The target is a MarR family transcriptional regulator from Actinomycetes.

Target sequence: MQQAETPPHPAPAAAPAPAPRHPDDTLVVGLIPLLEPYFRAGAVRDLMPAVLRDAMETHGLTARHGAVLPQLLAAGPLSVGEIARRLHVSLPTASELVGGLHRAGVVDRAEDPANRRRVLVSLAEAYRAPLEAFMVRRGGPLLRALDTLGPAERAGFVAGLTAWVHEVQSG

Starting binder, the first template: SKRKLSRKEFEDAVYEINKQFKNQFLDAVAEFDEDIERAEDAGELTRATERKLIFKFFILAFSAWLEYIMEMDEAHDRYYYGQ

Co-folded model of the target and the binder:
Amino acid sequence: MQQAETPPHPAPAAAPAPAPRHPDDTLVVGLIPLLEPYFRAGAVRDLMPAVLRDAMETHGLTARHGAVLPQLLAAGPLSVGEIARRLHVSLPTASELVGGLHRAGVVDRAEDPANRRRVLVSLAEAYRAPLEAFMVRRGGPLLRALDTLGPAERAGFVAGLTAWVHEVQSG
Amino acid sequence: SKRKLSRKEFEDAVYEINKQFKNQFLDAVAEFDEDIERAEDAGELTRATERKLIFKFFILAFSAWLEYIMEMDEAHDRYYYGQ
Repeated sequence: MQQAETPPHPAPAAAPAPAPRHPDDTLVVGLIPLLEPYFRAGAVRDLMPAVLRDAMETHGLTARHGAVLPQLLAAGPLSVGEIARRLHVSLPTASELVGGLHRAGVVDRAEDPANRRRVLVSLAEAYRAPLEAFMVRRGGPLLRALDTLGPAERAGFVAGLTAWVHEVQSG
Repeated sequence: SKRKLSRKEFEDAVYEINKQFKNQFLDAVAEFDEDIERAEDAGELTRATERKLIFKFFILAFSAWLEYIMEMDEAHDRYYYGQ
């Protein structure tokens, strides 16, 4: 029996030799813990850009306030009504969130040039680049991984994740 | 509120948190589909444009995921360790 001085699990590729009946099961189970730091809920505060986290702590802002910012990054400027719809909250709730963010200097408010009765909310310039960089860091690994997959492999990845989510949520 | 959740209140909170995530995620998917269709109709759907739209979708989806995680953590804290 051979003790491996190289990676003991030697064949990095799914070799042309016949695989065990479910070799992919052992690989999937073995890969899960390597993703845990990416998904660990306790690290969410540490994933946020420091300048934004500091502003939120200083002004007592919550995760709900923070949820406005990616909407503005992706699709801003937005009216308070559009923010309410996107976050699925009431208009008074969205207004309160925007008010807190505005007082903290995280967002700017301006009249809509096309409709002077409407206020548009945008991410304050100081926070745009840090938030973009954070999103690139978080999305880059996944999006680059997906770019390496052909259509059949992507379909398989989707099917596997979909099945897994279904089992977790069915309990 | 920081008061401890009853079992029923916790179950209701989990239901609402899941529902909000689903709604926000489906909204992000719909917006991505509309962006792709718009680019196709304009004859502007290149590989670079597609990657840009996928990244926009990621921003919106990750936002929904972050909110889900934070809300679930809060509900768990209130149910197990609330006052």

Every structure and every binding effect described here is a computed prediction, and none has been measured.

## F58I with L66M

The first candidate carries two mutations in helix 2 of the binder, F58I and L66M. Together they are predicted to be harmless, neither helping nor hurting, so the template stays as it is. In the template, Phe58 lies against the target's Arg138 and Gly139, while Leu66 touches Val44. Ile58 moves its contact to Leu143, and Met66 keeps Val44 while adding Phe134 and Met135. Those last two are contacts that the binder's Phe62 gives up, so the nonpolar surface is probably shared out differently rather than enlarged.

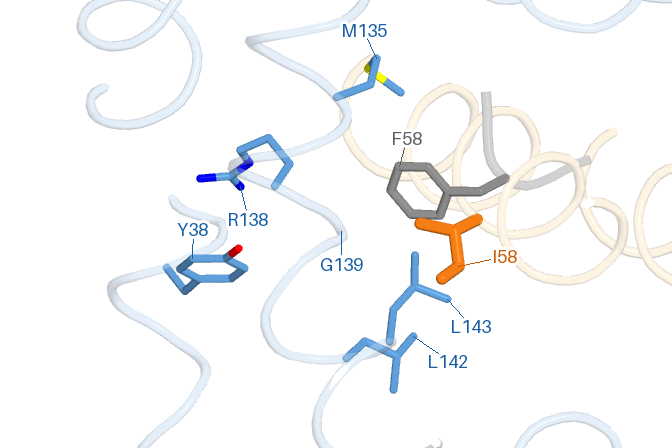
Close-up of F58I, with the old side chain in gray, the new one in orange and target residues including Arg138, Gly139 and Leu143 in blue. Here and below, any dashes link polar atoms that lie close in one sampled model; only those that persist from model to model count as bonds in the text.

## F55L

This candidate has a single mutation in helix 2, F55L, and it is a poorer predicted binder than the template, which is kept. Phe55 rests on Met135 and Val136 of the target. Leu55 still reaches Val136 but loses Met135, and the neighboring Ile59 loses its contact with Ala74. New contacts from the binder's Glu67 and Glu71, to Ala67 and Arg64, don't make up the difference. A likely reason is that leucine is smaller than phenylalanine and has no aromatic ring to spread over this nonpolar patch.

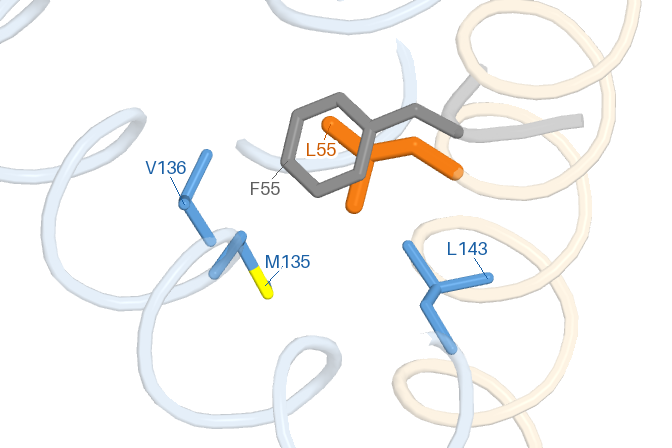
Close-up of F55L beside the target's Met135, Val136 and Leu143.

## F58L with L60A

Two helix 2 mutations come together here, F58L and L60A. The modelled interaction gets much weaker, and the template is unchanged. Before the change, Phe58 covers Arg138 and Gly139, and Leu60 sits against Gln71 and Ala74. Afterwards, the model can't place either new side chain with confidence, so there are no reliable contacts to compare. The pair can't be separated on this evidence. Still, alanine is much smaller than leucine, and the lost bulk at position 60 may account for much of the damage, given that isoleucine at 58 was tolerated alongside L66M.

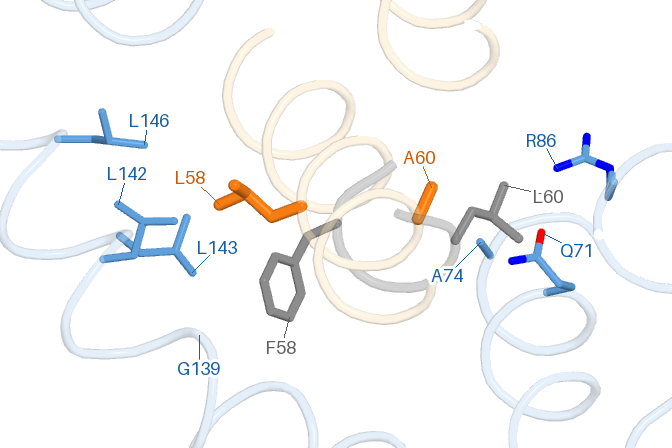
Close-up of F58L and L60A, with target residues including Gln71, Ala74, Gly139 and Leu143.

## F55V with E71Y

The next candidate combines F55V and E71Y, both in helix 2. It is a poorer predicted binder, and the template carries on without either mutation. Phe55 loses its hold on Met135 and Val136, and the shorter Val55 touches Leu143 instead. At position 71, the glutamate only grazes the target's Arg64, whereas Tyr71 makes a fuller contact with it. Phe62 also loses Phe134. The small valine is a plausible weak point, in keeping with F55L, but E71Y isn't tested alone and could contribute.

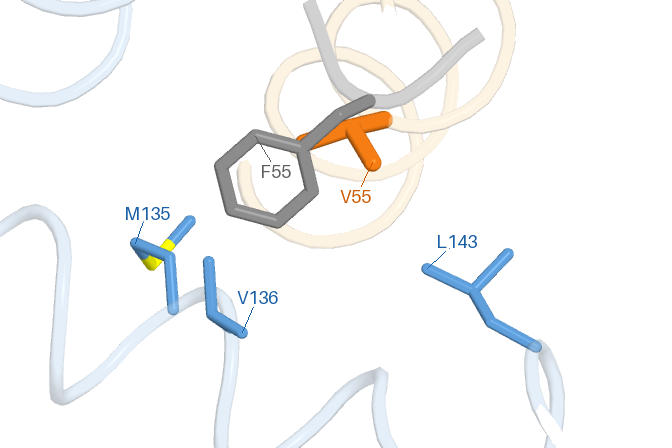
Close-up of F55V, with the target's Met135, Val136 and Leu143.

## F62D

This candidate replaces a large aromatic residue in helix 2 with a small acidic one, F62D. The modelled interaction gets stronger, and the candidate becomes the new template. Phe62 packs against Phe134, Met135 and Arg138 of the target. Asp62 gives up Phe134 but stays in contact with Met135 and Arg138, and it adds a salt bridge to Arg138 and a hydrogen bond to Tyr38. The gain probably comes from pairing a negative charge with the arginine, which phenylalanine can't do. Nearby, Phe58 now also reaches Met135, and Leu66 reaches Phe134.

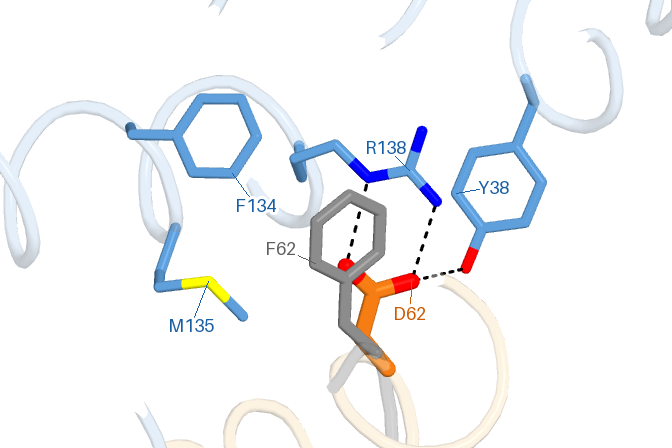
Close-up of F62D, with the target's Tyr38, Phe134, Met135 and Arg138.

## Q24R with F58Y

Built on the template with Asp62, this candidate adds Q24R in helix 1 and F58Y in helix 2. The pair is predicted to make no real difference, and the template is retained. Gln24 lies against Leu87 of the target; Arg24 does the same and also hydrogen-bonds to that residue's backbone. Tyr58 keeps all of Phe58's contacts, with Met135, Arg138 and Gly139, and adds a hydrogen bond to the backbone of Gly139. Against these gains, Gln20 loses its hydrogen bond to the backbone of His88, and Glu71 loses Arg64. The losses may offset the gains.

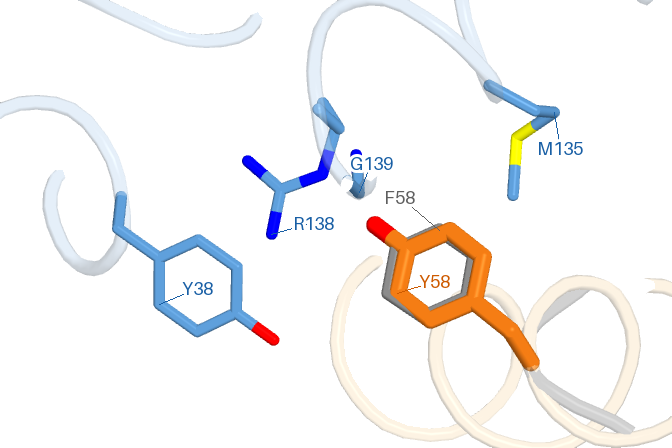
Close-up of F58Y, with the target's Tyr38, Met135, Arg138 and Gly139.

## M70W

Here the only mutation is M70W, in helix 2. It is predicted to be harmless, with no gain that would justify replacing the template. Met70 touches Arg45 of the target, while the larger Trp70 turns to a nonpolar group made up of Val44, Met48 and Ala63. That looks like a richer set of contacts, yet the prediction barely moves. Glu71 loses its contact with Arg64, which may cancel part of the benefit, though the contacts don't settle the matter.

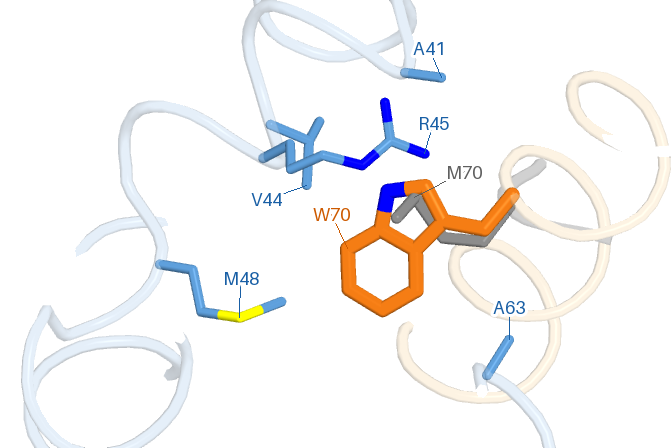
Close-up of M70W, with target residues including Val44, Arg45, Met48 and Ala63.

## F55Y

Position 55 is changed again, this time by F55Y alone. The candidate is predicted to bind about as well as the template, which therefore stays. Tyr55 keeps Val136 but loses Met135, the same contact that Leu55 loses at a clear predicted cost. Missing Met135 is therefore not enough to explain a poorer result at this position. What tyrosine shares with phenylalanine is the aromatic ring, and that is the likelier reason it is tolerated.

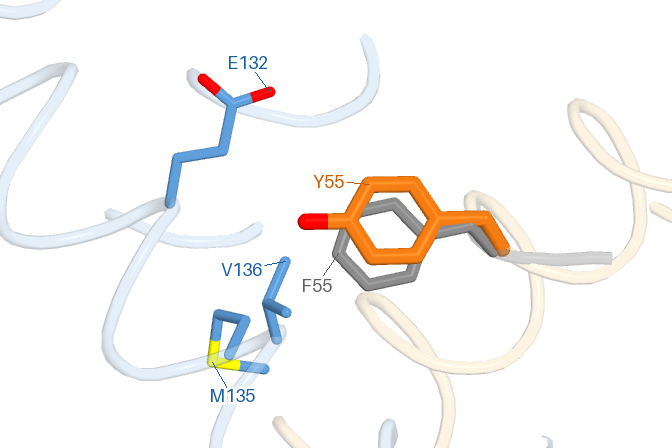
Close-up of F55Y, with the target's Glu132, Met135 and Val136.

## F55W with I59W

Two tryptophans enter helix 2 in this candidate, through F55W and I59W. The modelled interaction gets weaker, and the template is not replaced. Trp55 keeps Val136 and gains Gly139 and Leu143, but loses Met135. Ile59 sits among Pro70, Leu73, Ala74 and Met135; Trp59 holds on to Leu73 and Met135, picks up Glu132, and loses Pro70 and Ala74. Two such bulky side chains probably fit poorly into a surface already filled by Phe55 and Ile59. Which of them does more harm can't be told from the pair.

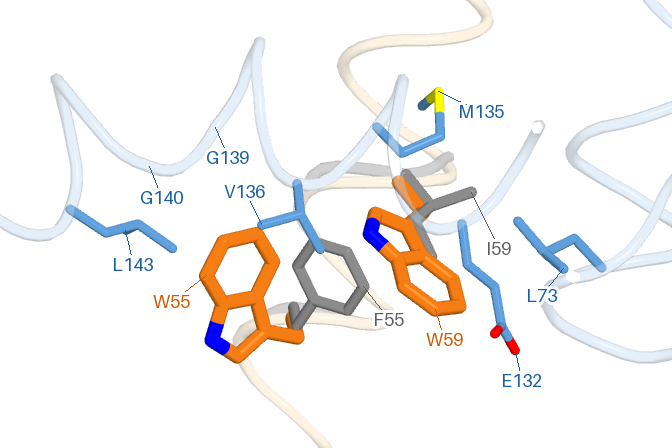
Close-up of I59W and F55W, with target residues including Leu73, Glu132, Met135 and Leu143.

## E31K

This mutation, E31K, reverses a charge in helix 1. The result is a poorer predicted binder, and the template keeps its glutamate. Glu31 forms a salt bridge with Arg86 of the target. Lys31 settles into no lasting contact with the target at all. The likely reason is simple: lysine and arginine are both positively charged, so an attraction is exchanged for a repulsion.

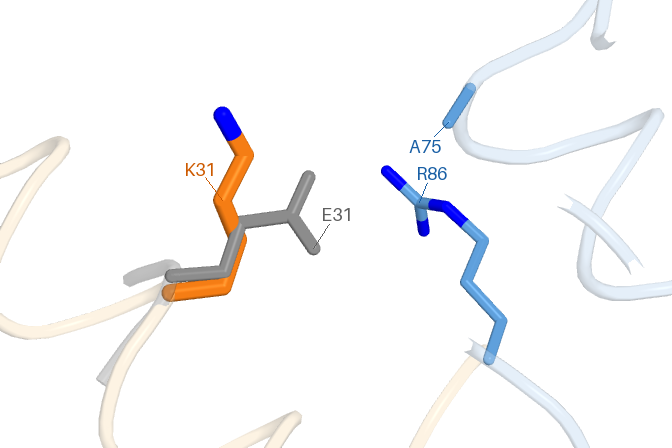
Close-up of E31K, with the target's Ala75 and Arg86.

## I54L

A subtle change follows in helix 2, I54L, which swaps one nonpolar side chain for another of the same size. It is predicted to be neutral, and the template remains in place. Ile54 only brushes Leu143 of the target, and Leu54 makes a firmer contact with it. Elsewhere, the binder's Glu67 gains a salt bridge with Arg64. Neither gain registers in the prediction, and the contacts don't show why.

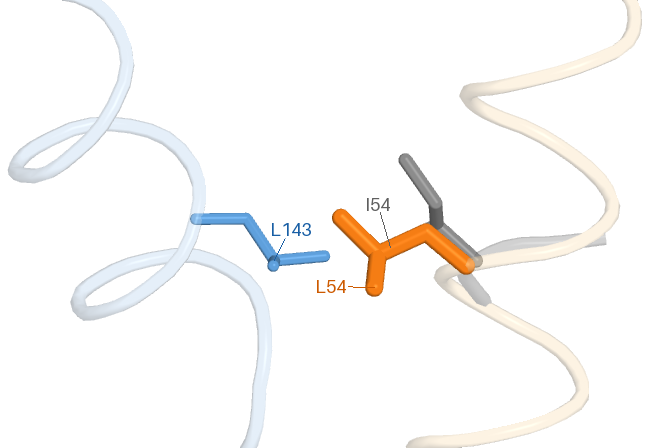
Close-up of I54L beside the target's Leu143.

## E67L with I69R

This candidate pairs E67L with I69R, both in helix 2, so that one position loses a charge and the other gains one. It is a better predicted binder and takes over as the template. Glu67 touches only Ala67 of the target, while Leu67 reaches Ala63, Arg64 and Ala67. Arg69 exchanges Ile69's contact with Val44 for one with Ala41. A nonpolar leucine probably suits the two alanines better than a charged glutamate does. The mutations are tested only together, however, so the share owed to each is unknown.

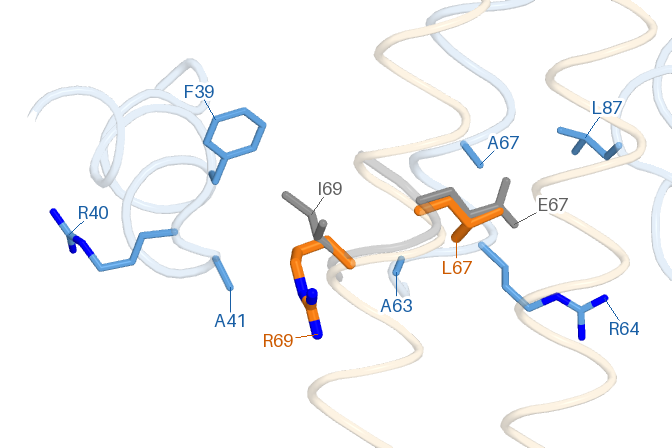
Close-up of E67L and I69R, with target residues including Ala41, Ala63, Arg64 and Ala67.

## D62E

With Leu67 and Arg69 now in the template, position 62 is revisited through D62E. The longer acid is predicted to be harmful, and Asp62 stays. Glu62 preserves the salt bridge to Arg138 and the contact with Met135, but loses the hydrogen bond to Tyr38. Phe58 also loses Met135, and Leu66 loses Arg138. Since the charge is the same, the extra length of glutamate is the probable cause.

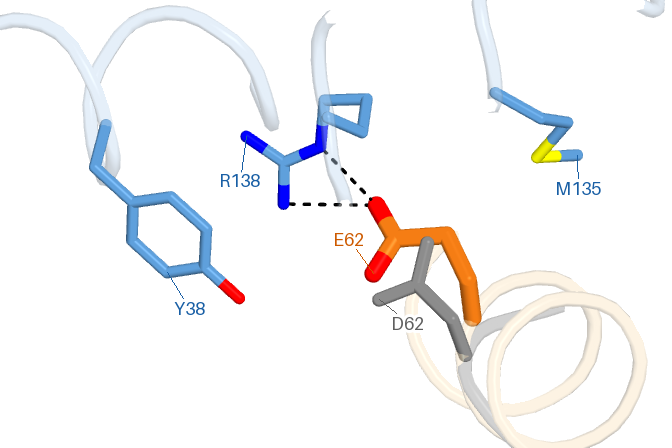
Close-up of D62E, with the target's Tyr38, Met135 and Arg138.

## W65F

The mutation W65F trims a large aromatic residue in helix 2 to a smaller one. It has next to no predicted effect, and the template is left alone. Trp65 packs against Phe39 of the target, and Phe65 does the same. An aromatic ring is present either way, which may be all that this contact needs.

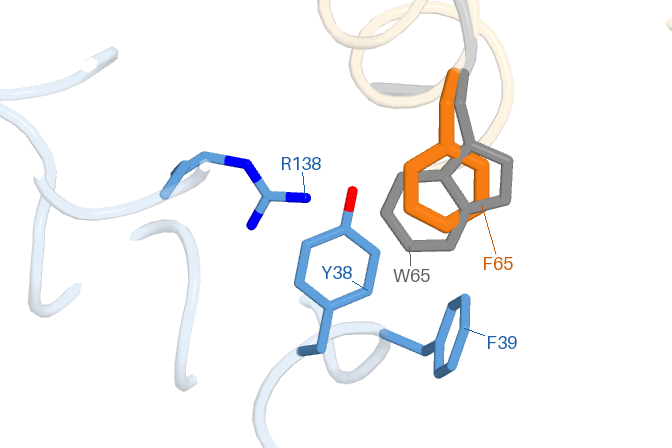
Close-up of W65F, with the target's Tyr38, Phe39 and Arg138.

## L60A with D73E

This candidate brings L60A together with D73E, both in helix 2. The modelled interaction becomes far weaker, and the template stands. Leu60 packs on Gln71 and Ala74, whereas Ala60 finds no stable contact with the target. Position 73 merely skims Ala41 before and after, and both residues are acidic, so D73E seems an unlikely source of so large a loss. The cut from leucine to alanine is the better suspect, and L60A was also present in the earlier candidate that fell just as sharply.

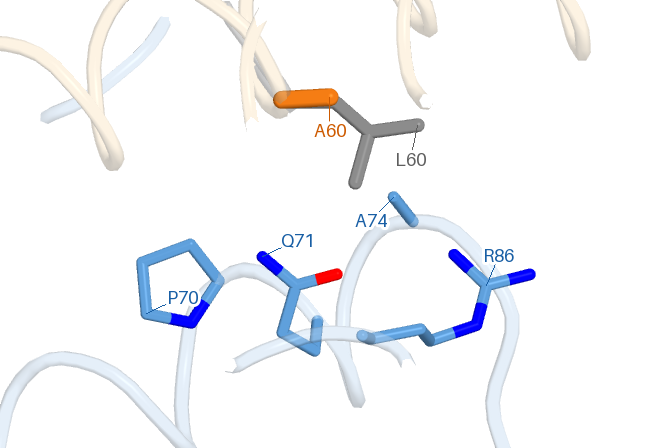
Close-up of L60A, with the target's Pro70, Gln71, Ala74 and Arg86.

## The best design

The best design is the template carrying F62D, E67L and I69R, and it is a far better predicted binder than the starting one.

Best design: SKRKLSRKEFEDAVYEINKQFKNQFLDAVAEFDEDIERAEDAGELTRATERKLIFKFFILADSAWLLYRMEMDEAHDRYYYGQ

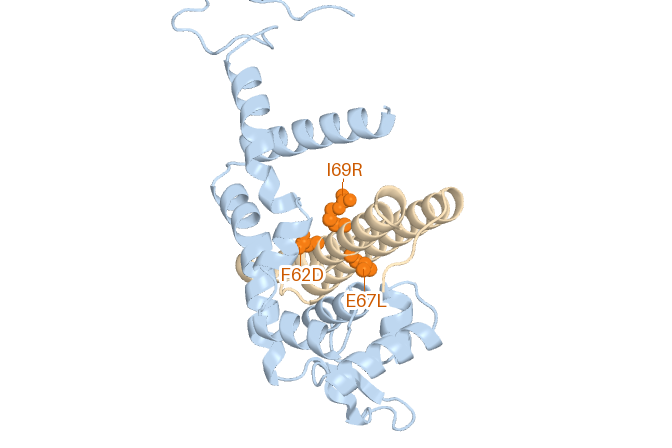
The whole complex, with the target in pale blue, the binder in pale orange and the side chains that differ from the start as orange spheres.

## What this target wants from a binder

The predictions favor a helix 2 that is mostly nonpolar, with charges placed opposite the target's arginines. Leu60 appears to matter most: both candidates with alanine there collapse, although each carries a second mutation. A side chain with leucine's bulk is the safer choice against Gln71 and Ala74.

Position 55 favors a single aromatic ring next to Met135 and Val136. Phenylalanine and tyrosine are predicted to be equivalent, and leucine is worse. Valine and tryptophan also appear in weaker candidates, but only with companions.

Position 62 favors aspartate, which can engage both Arg138 and Tyr38; phenylalanine and glutamate are each predicted to be poorer. In helix 1, position 31 favors an acid facing Arg86, and a positive charge there is best avoided. Leucine at 67 and arginine at 69 are favored as a pair, with their separate merits unresolved.

Other positions look forgiving. Changes at 54, 65 and 70 are neutral on their own, and position 58 accepts isoleucine or tyrosine in the combinations tried. Extra contacts at such places often bring no predicted gain, so a longer contact list is a poor guide by itself.